# A nanobody against a DUF3888 domain-containing protein

The target is a DUF3888 domain-containing protein from Bacillales: MRRPSILLVSITLLFLITTKVYSQDELTREKLLEETLLVRFDPTILEITDKLFMCERIIDIKRVDGDRKHEITIEVVTFEQAHSPPYDLFRITLIDTPSEINVINVKRARNLSTEQLNKHCGFKEGDM

The starting nanobody, numbered sequentially along its chain rather than by an antibody scheme, is: QVQLVESGGGLVQPGGSLRLSCAASGSIYGIRLMGWYRQAPGEQRESVASMFLGFYPIYADSVKGRFTISRDNAKNTVALQMNSLKPEDTAVYYCHALAVSDYSMNDYWGQGTQVTVSS

Computed backbone of the complex, before any changes:
């Protein structure tokens, strides 16, 4: 009775496997919704960064005063011409309403390492 | 993989015009940047004009007002209209694309096309 049963180990392994498969098979609909929303912000992001950018993603969305006003936090990675370093991470927080987009905060982490870049951009790591 | 095929180089007199075209083919998830770089003998490769995110043209200062990048009718194709050409525009022009293929974002380059502006 002091040793974990085979059933408990099996349930834990199934849970881990299911979680991994879910992460690898991220819902196509949710990805497309994120992409659709991010494209709306492309001009705003470009104005803020004044640089070419990639790997944009939404990291947080909150309602503010009902369903027509949202606080959205976006991360992008900027790069120089010829897709060259330095690679900087921008974190942009904006308020989105039907009539306007207002940027309320901008943070910048300069000169990402290759490891940081690969992790942030969400590219599959490991052997292919 | 992604392949870039460019065309339209040649010899022209100062004040003349040329039009470059580049088409991207292969397994393309999305194109973030597509345009041209150039390299003159003894010089480093430099950006000339690019279409960012399919809508935002970006130009080197030396070509603003003379060169126009546009999307072509064909899928994944851009064109560069080069007007009022000068001897200093003489270079090999390389098509460039920053594109996502196989879960990686990579730079792709064409073979280059010679543009020569000489009287």
């Amino acid at each position: 009775m002091r040793r974990p049963s085979i059933l408990l180990v099996s349930i834990t392994l199934l849970f881990l496997i299911t979680t991994k498969v879910y992460s690898q098979d991220e819902l196509t609909r949710e990805k497309l919704l994120e992409e659709t929303l991010l494209v709306r912000f492309d001009p705003t992001i470009l104005e803020i960064t004044d640089k070419l950018f990639m790997c944009e993603r939404i990291i947080d969305i909150k309602r503010v005063d009902g369903d027509r006003k949202h606080e959205i936090t976006i991360e992008v990675v900027t790069f120089e011409q010829a897709h060259s370093p330095p690679y900087d991470l921008f974190r942009i927080t904006l308020i989105d309403t039907p009539s306007e987009i207002n940027v309320i905060n901008v943070k910048r982490a300069r000169n990402l390492s290759t490891e940081q870049l690969n992790k942030h951009c969400g590219f599959k790591e490991g052997d292919m | 993989q992604v392949q870039l095929v460019e065309s339209g180089g040649g010899l022209v007199q100062p004040g003349g015009s040329l039009r470059l075209s580049c088409a991207a083919s292969g397994s393309i998830y999305g194109i973030r940047l597509m345009g041209w770089y150039r390299q003159a003998p003894g010089e480093q490769r430099e950006s000339v004009a690019s279409m960012f995110l399919g809508f935002y043209p970006i130009y080197a200062d030396s070509v603003k007002g003379r060169f126009t990048i546009s999307r072509d009718n064909a899928k994944n194709t851009v064109a560069l209209q080069m007007n009022s050409l000068k001897p200093e525009d003489t270079a090999v022009y390389y098509c460039h694309a920053l594109a996502v293929s196989d879960y990686s974002m990579n730079d792709y380059w064409g073979q280059g096309t010679q543009v020569t502006v000489s009287s």

All structures and binding outcomes here are computed predictions, and none has been tested by experiment.

## CDR3 at position 98

The first substitution is L98F, where the binder's CDR3 leucine rests against the target's Phe79 and His83. L98F is a predicted gain for binding. Phe98 keeps both neighbours and also reaches target Met54, probably because the ring fills this largely nonpolar space better. The pose shifts too: binder Val100 meets target Met54 and Phe123, and binder Phe55 meets target Leu46, while framework residues Tyr37 and Ser47 lose their hydrogen bonds to the target. This variant becomes the template, the best design so far and the basis for further comparison.

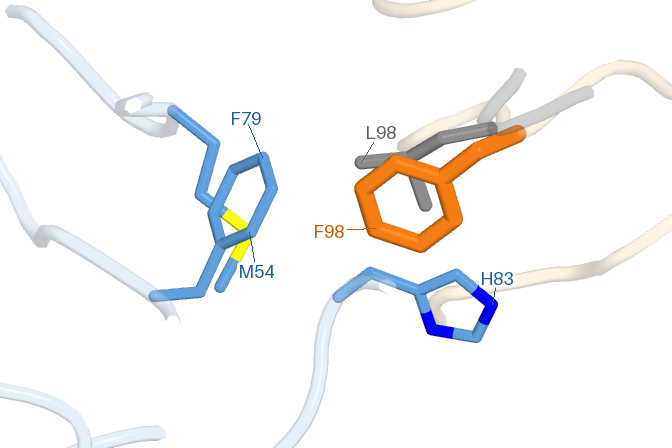
L98F is shown with Met54, Phe79 and His83, with the old side chain in gray, the new one in orange and target residues in blue. Each close-up shows one of several predicted models, with close polar atoms joined by dashes; the text counts only contacts that most of the models share.

## CDR2 and CDR1

L53K puts a positive charge in CDR2, where the binder's leucine touches target Phe53. The substitution is expected to lower affinity for the target. Lys53 forms salt bridges with target Asp42 and Glu56, but leaves the target's Phe53, and nearby binder Phe55 loses its contacts with target Asp42, Pro43 and Leu46. The charge pairs apparently do not repay the lost packing, and the leucine stays.

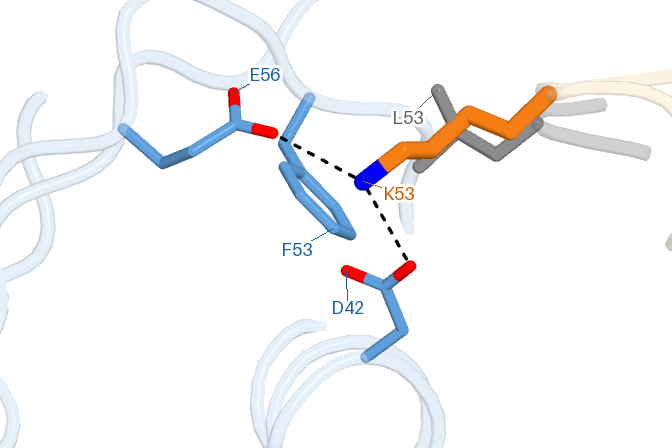
L53K is shown with target Asp42, Phe53 and Glu56.

F52W enlarges the CDR2 ring that sits among the target's Leu46, Leu52 and Phe53. Against the target, F52W makes for a far worse binder in the prediction. The variant has no reliable modelled pose, so its contacts cannot be read. One possibility is that the site fits phenylalanine closely and cannot take an indole.

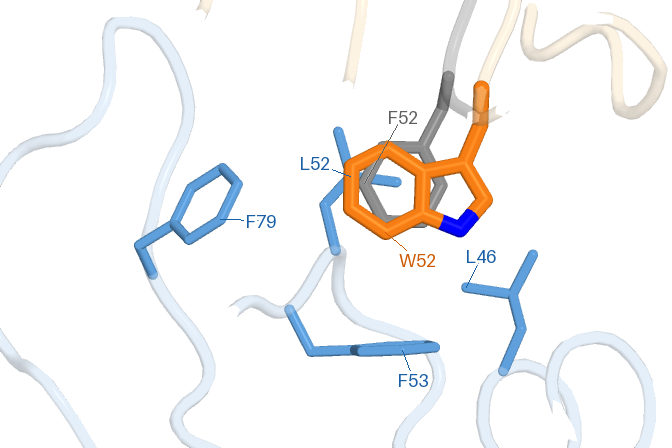
F52W is shown with target Leu46, Leu52, Phe53 and Phe79.

In CDR1, L33F replaces a leucine lying against target Leu52 and Phe79. L33F is a large predicted loss for binding. Phe33 retains both partners and adds target His83, and binder Ser47 regains its hydrogen bond to target Gln81. These contacts do not explain the loss, though the ring may crowd Phe98, which also touches the target's Phe79 and His83.

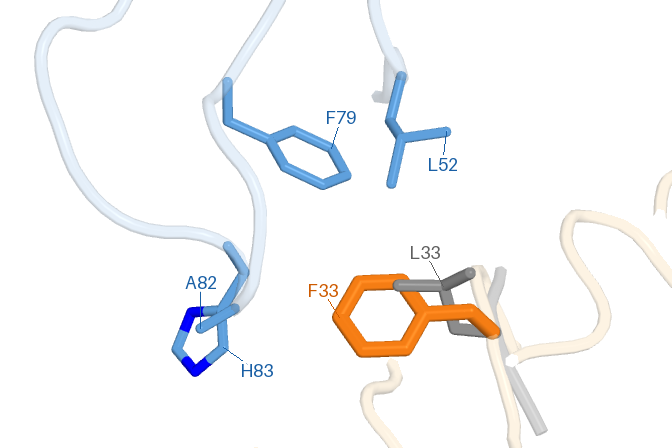
L33F is shown with target Leu52, Phe79, Ala82 and His83.

Y56I exchanges a CDR2 tyrosine, which contacts Leu46 on a target helix, for a branched aliphatic residue. Y56I in the binder is expected to reduce affinity. Ile56 still reaches Leu46, but binder Phe55 comes away from target Asp42, Pro43 and Leu46. A ring at position 56 may help hold its neighbour against the helix, so the template keeps its tyrosine.

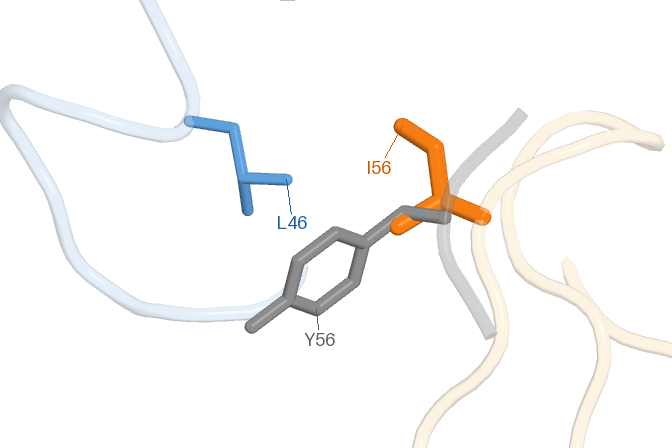
Y56I is shown with target Leu46.

## CDR3 from position 102 to 107

S104F places a large side chain where the binder's serine only grazes target Phe123. The result is predicted to be a worse binder. Phe104 lies against target Lys124 and Asp127, and binder Tyr37 regains contact with target Ala82. The added contacts do not account for the decline, although charged residues are plausibly poor partners for a nonpolar ring.

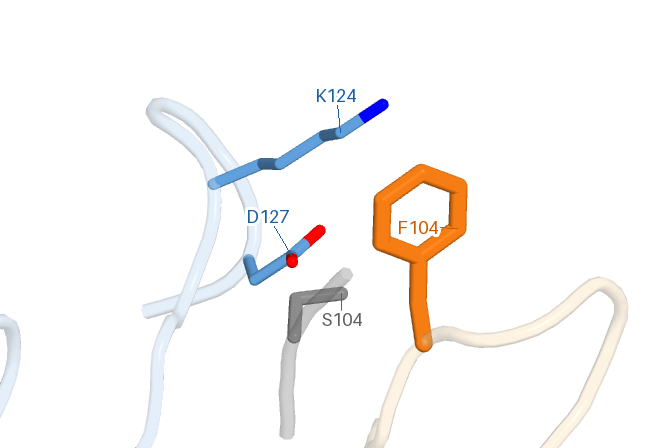
S104F is shown with target Lys124 and Asp127, with the old binder superimposed on the new pose.

D102W replaces a binder aspartate that has only glancing contact with target Gly122 and Phe123. D102W is predicted to be roughly binding-neutral. The tryptophan finds target Lys31, but a contact at the rim probably buries too little surface to matter. Like other neutral substitutions, it is not carried forward.

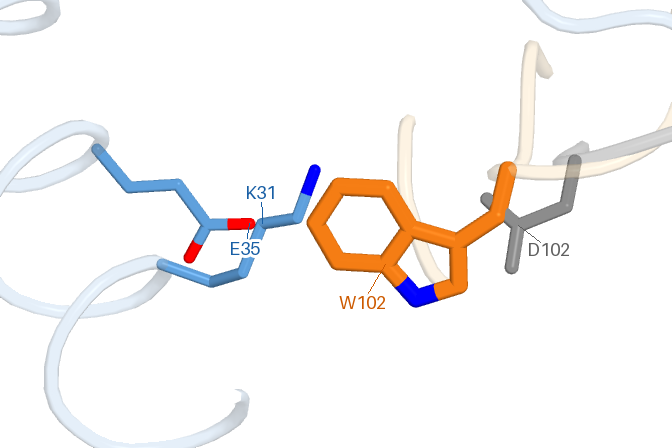
D102W is shown with target Lys31 and Glu35.

M105P alters a binder methionine nestled among target Met54, Tyr87 and Phe123. It is expected to leave affinity essentially intact. Pro105 keeps Phe123 and trades the other partners for target Asp127 and Met128, while binder Tyr103 picks up target Gly122. The new contacts seem to offset those given up.

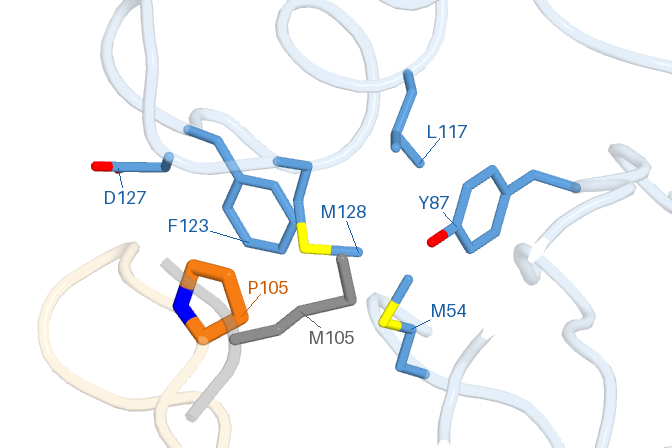
M105P is shown with target Met54, Tyr87, Leu117, Phe123, Asp127 and Met128.

D107N removes the charge from a binder aspartate that leans on target His83 and hydrogen-bonds to it. Against the target, D107N makes for a virtually unchanged binder in the model. Asn107 packs less closely but preserves the hydrogen bond, and binder His96 now touches His83. This suggests that a polar partner for the histidine is sufficient, with or without the charge.

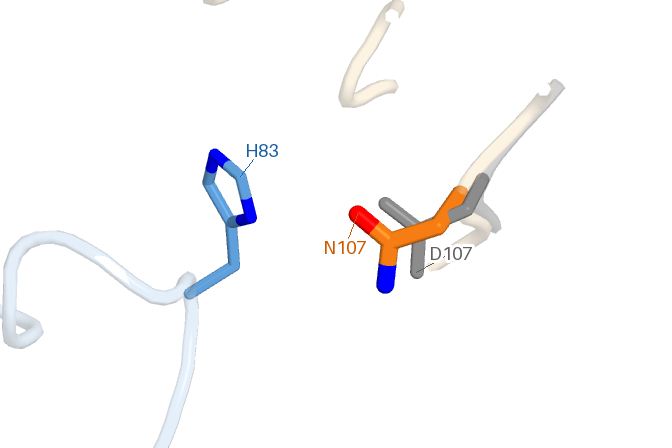
D107N is shown with target His83.

## Aromatic side chains in CDR2 and CDR3

L53F returns to the CDR2 leucine that touches target Phe53, this time with a nonpolar ring. L53F is a large loss for predicted binding. The new ring contacts the target's Asp42 and Phe53, yet binder Phe55 again loses target Asp42, Pro43 and Leu46. Lysine caused the same disruption with very different chemistry, so a side chain that reaches farther than leucine probably displaces Phe55.

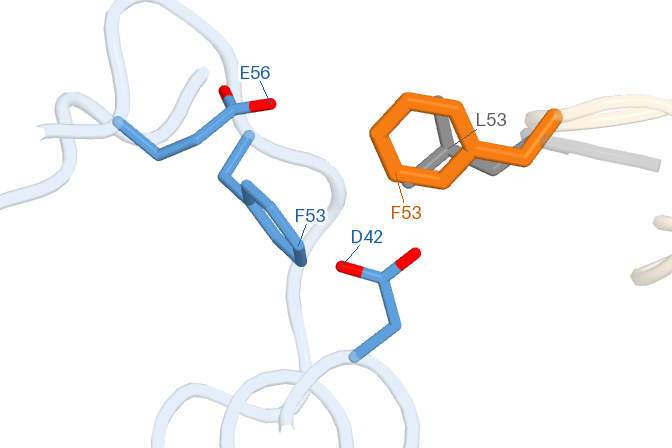
L53F is shown with target Asp42, Phe53 and Glu56.

Y103W enlarges the CDR3 ring that rests on target Lys124. The substitution is expected to leave affinity about where it is. Trp103 rests on the same lysine and finds no new partner, so its extra surface presumably faces solvent.

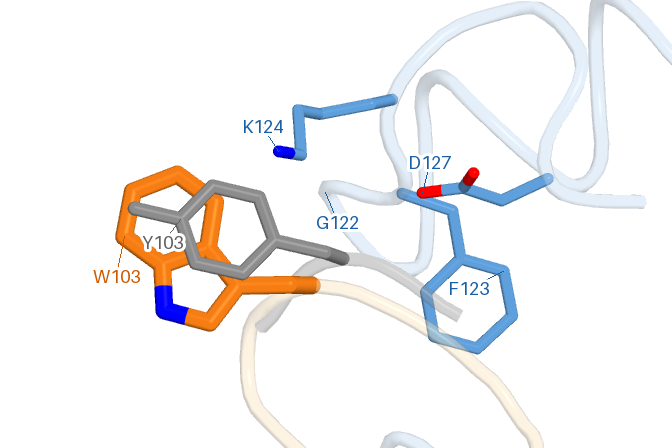
Y103W is shown with target Gly122, Phe123, Lys124 and Asp127.

Y56F removes the hydroxyl from the CDR2 tyrosine beside target Leu46. Against the target, Y56F makes for a better predicted binder. Phe56 touches the same leucine, so the contacts alone do not explain the gain. A likely reading is that the ring does the useful work, while the hydroxyl, with no hydrogen bond to the target, is a liability near a nonpolar surface. The template now carries L98F/Y56F.

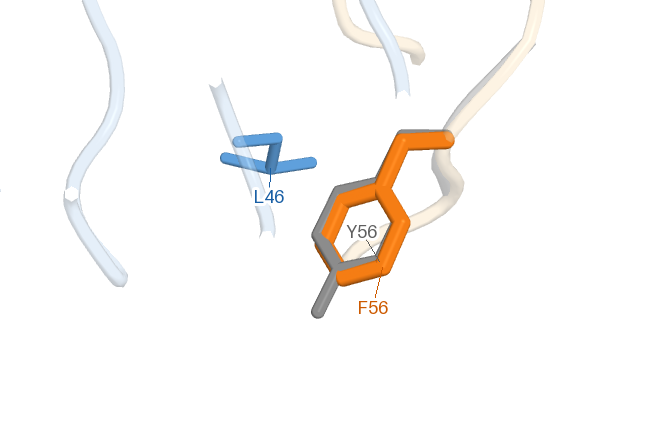
Y56F is shown with target Leu46.

## Side-chain size at positions 98, 55, 103 and 104

F98G strips away the CDR3 ring that contacts target Met54, Phe79 and His83. F98G is a predicted loss for binding. Gly98 merely brushes His83. Binder Arg32 also loses its hydrogen bond to the target's Phe53 backbone and its contact with target Met54, and binder Phe55 leaves target Asp42. New framework contacts with target Gln81 and Ala82 do not compensate. With phenylalanine outperforming both leucine and glycine, filling this space appears to matter.

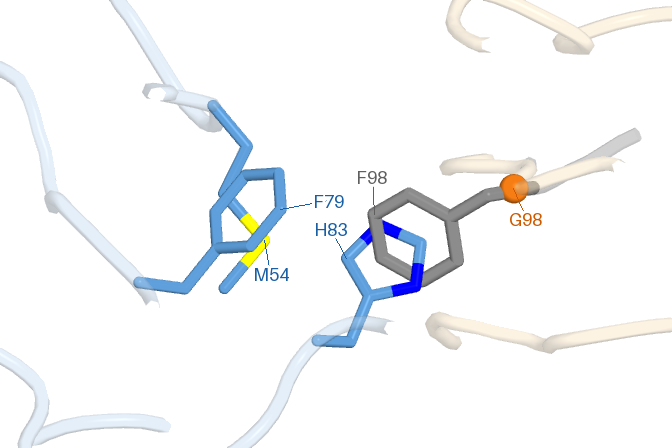
F98G is shown with target Met54, Phe79 and His83.

F55A truncates the CDR2 residue that covers Asp42, Pro43 and Leu46 on the target helix. F55A in the binder is expected to lower affinity. Ala55 makes no lasting contact with the target, and although binder Phe56 reaches Pro43, it seems unable to replace the missing ring. This direct test supports the idea that dislodging Phe55 contributes to the losses from L53K, L53F and Y56I.

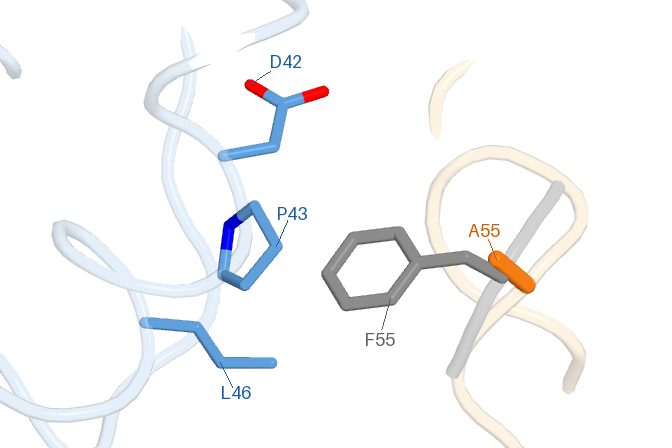
F55A is shown with target Asp42, Pro43 and Leu46.

Y103L changes a CDR3 tyrosine that, in the current template, only skims target Phe123. The modelled binder is about as good as before. Leu103 makes faint contact with target Phe123 and Lys124. Since both a larger ring and an aliphatic side chain are tolerated, this position probably contributes little.

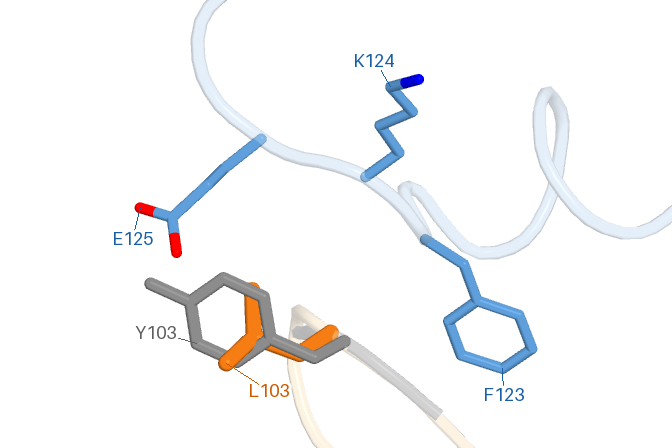
Y103L is shown with target Phe123, Lys124 and Glu125.

S104G removes the side chain of the binder serine at the edge of target Phe123. S104G is a loss for predicted binding. Gly104 has no stable target contact, and the pose shifts: binder Leu33 leaves target Phe79, and binder Val100 leaves target Met54 and Phe123. Because both glycine and phenylalanine fare worse, serine may serve to maintain the shape of CDR3. A residue can matter even when it hardly reaches the target.

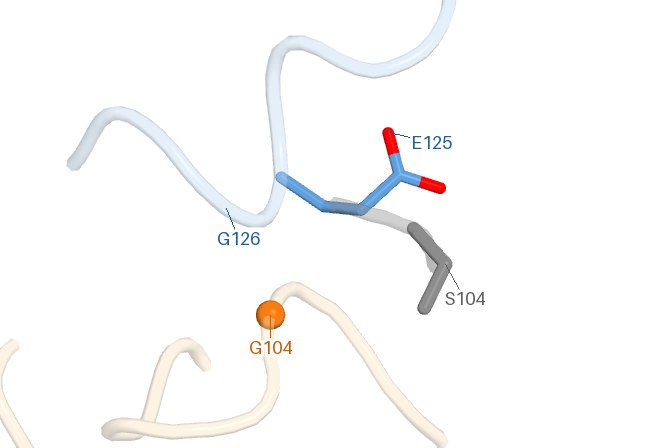
S104G is shown with target Glu125 and Gly126, with the old binder superimposed on the new pose.

## CDR2 around the target's Leu46

F52Y adds a hydroxyl to the binder ring surrounded by target Leu46, Leu52 and Phe53. It is expected to lower affinity sharply. Tyr52 keeps these neighbours and even hydrogen-bonds to the target's Phe53 backbone. However, binder Leu33, Phe98 and Met105 lose target Phe79, Met54 and Tyr87, respectively. Together with F52W, this suggests a snug site where even a small addition unsettles packing elsewhere.

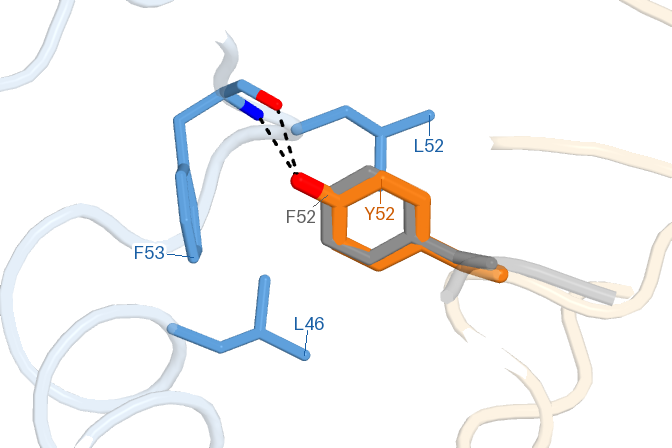
F52Y is shown with target Leu46, Leu52 and Phe53.

F56L replaces the binder ring next to target Leu46 with a smaller hydrophobic side chain. Against the target, F56L makes for a worse binder in the prediction. Leu56 still meets Leu46, but binder Leu53 loses target Asp42, a contact it makes in this template, and binder Phe55 loses target Pro43. As with isoleucine, hydrophobicity alone seems insufficient, and the flat ring probably supports the neighbouring CDR2 residues.

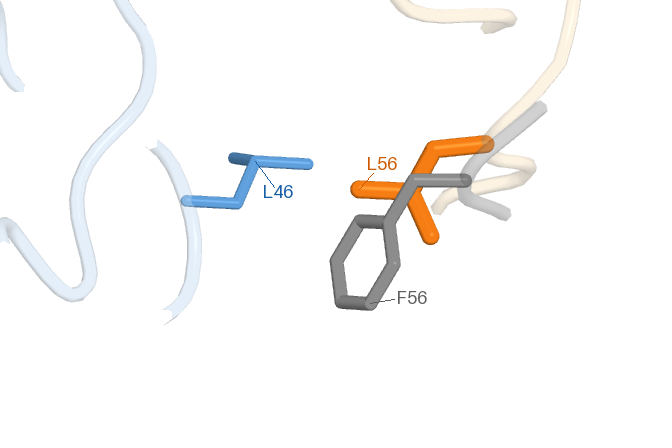
F56L is shown with target Leu46.

## The whole interface

The best design carries L98F/Y56F. It has a confidently modelled interface and is predicted to bind far better than the starting nanobody.

Its sequence is: QVQLVESGGGLVQPGGSLRLSCAASGSIYGIRLMGWYRQAPGEQRESVASMFLGFFPIYADSVKGRFTISRDNAKNTVALQMNSLKPEDTAVYYCHAFAVSDYSMNDYWGQGTQVTVSS

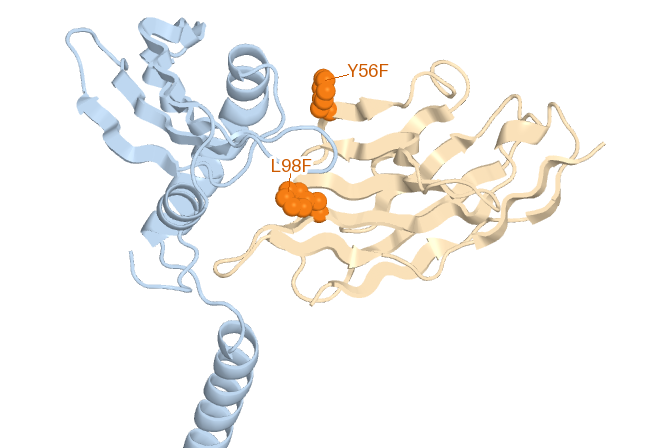
The final complex is shown with the target in pale blue, the binder in pale orange and the L98F/Y56F side chains as orange spheres.

The predictions favor closely fitted nonpolar side chains over the target's Leu46, Leu52, Phe53, Met54 and Phe79. In CDR2, that means phenylalanine at 52, 55 and 56, with leucine at 53. They also favor phenylalanine at 98 in CDR3, leucine at 33 in CDR1, and serine at 104.

Binder Arg32 pairs with target Glu56 and the Phe53 backbone, Ile58 covers target Leu52, and Val100 contacts target Met54 and Phe123, though none of these binder positions is varied here. Position 107 accepts aspartate or asparagine as a partner for target His83, and positions 102, 103 and 105 tolerate the substitutions tried without improving.

The predictions argue against extra bulk at 33, 52 and 53, removal of the rings at 55, 56 and 98, and glycine or a large ring at 104. A new salt bridge or hydrogen bond is not favored when it costs existing nonpolar packing.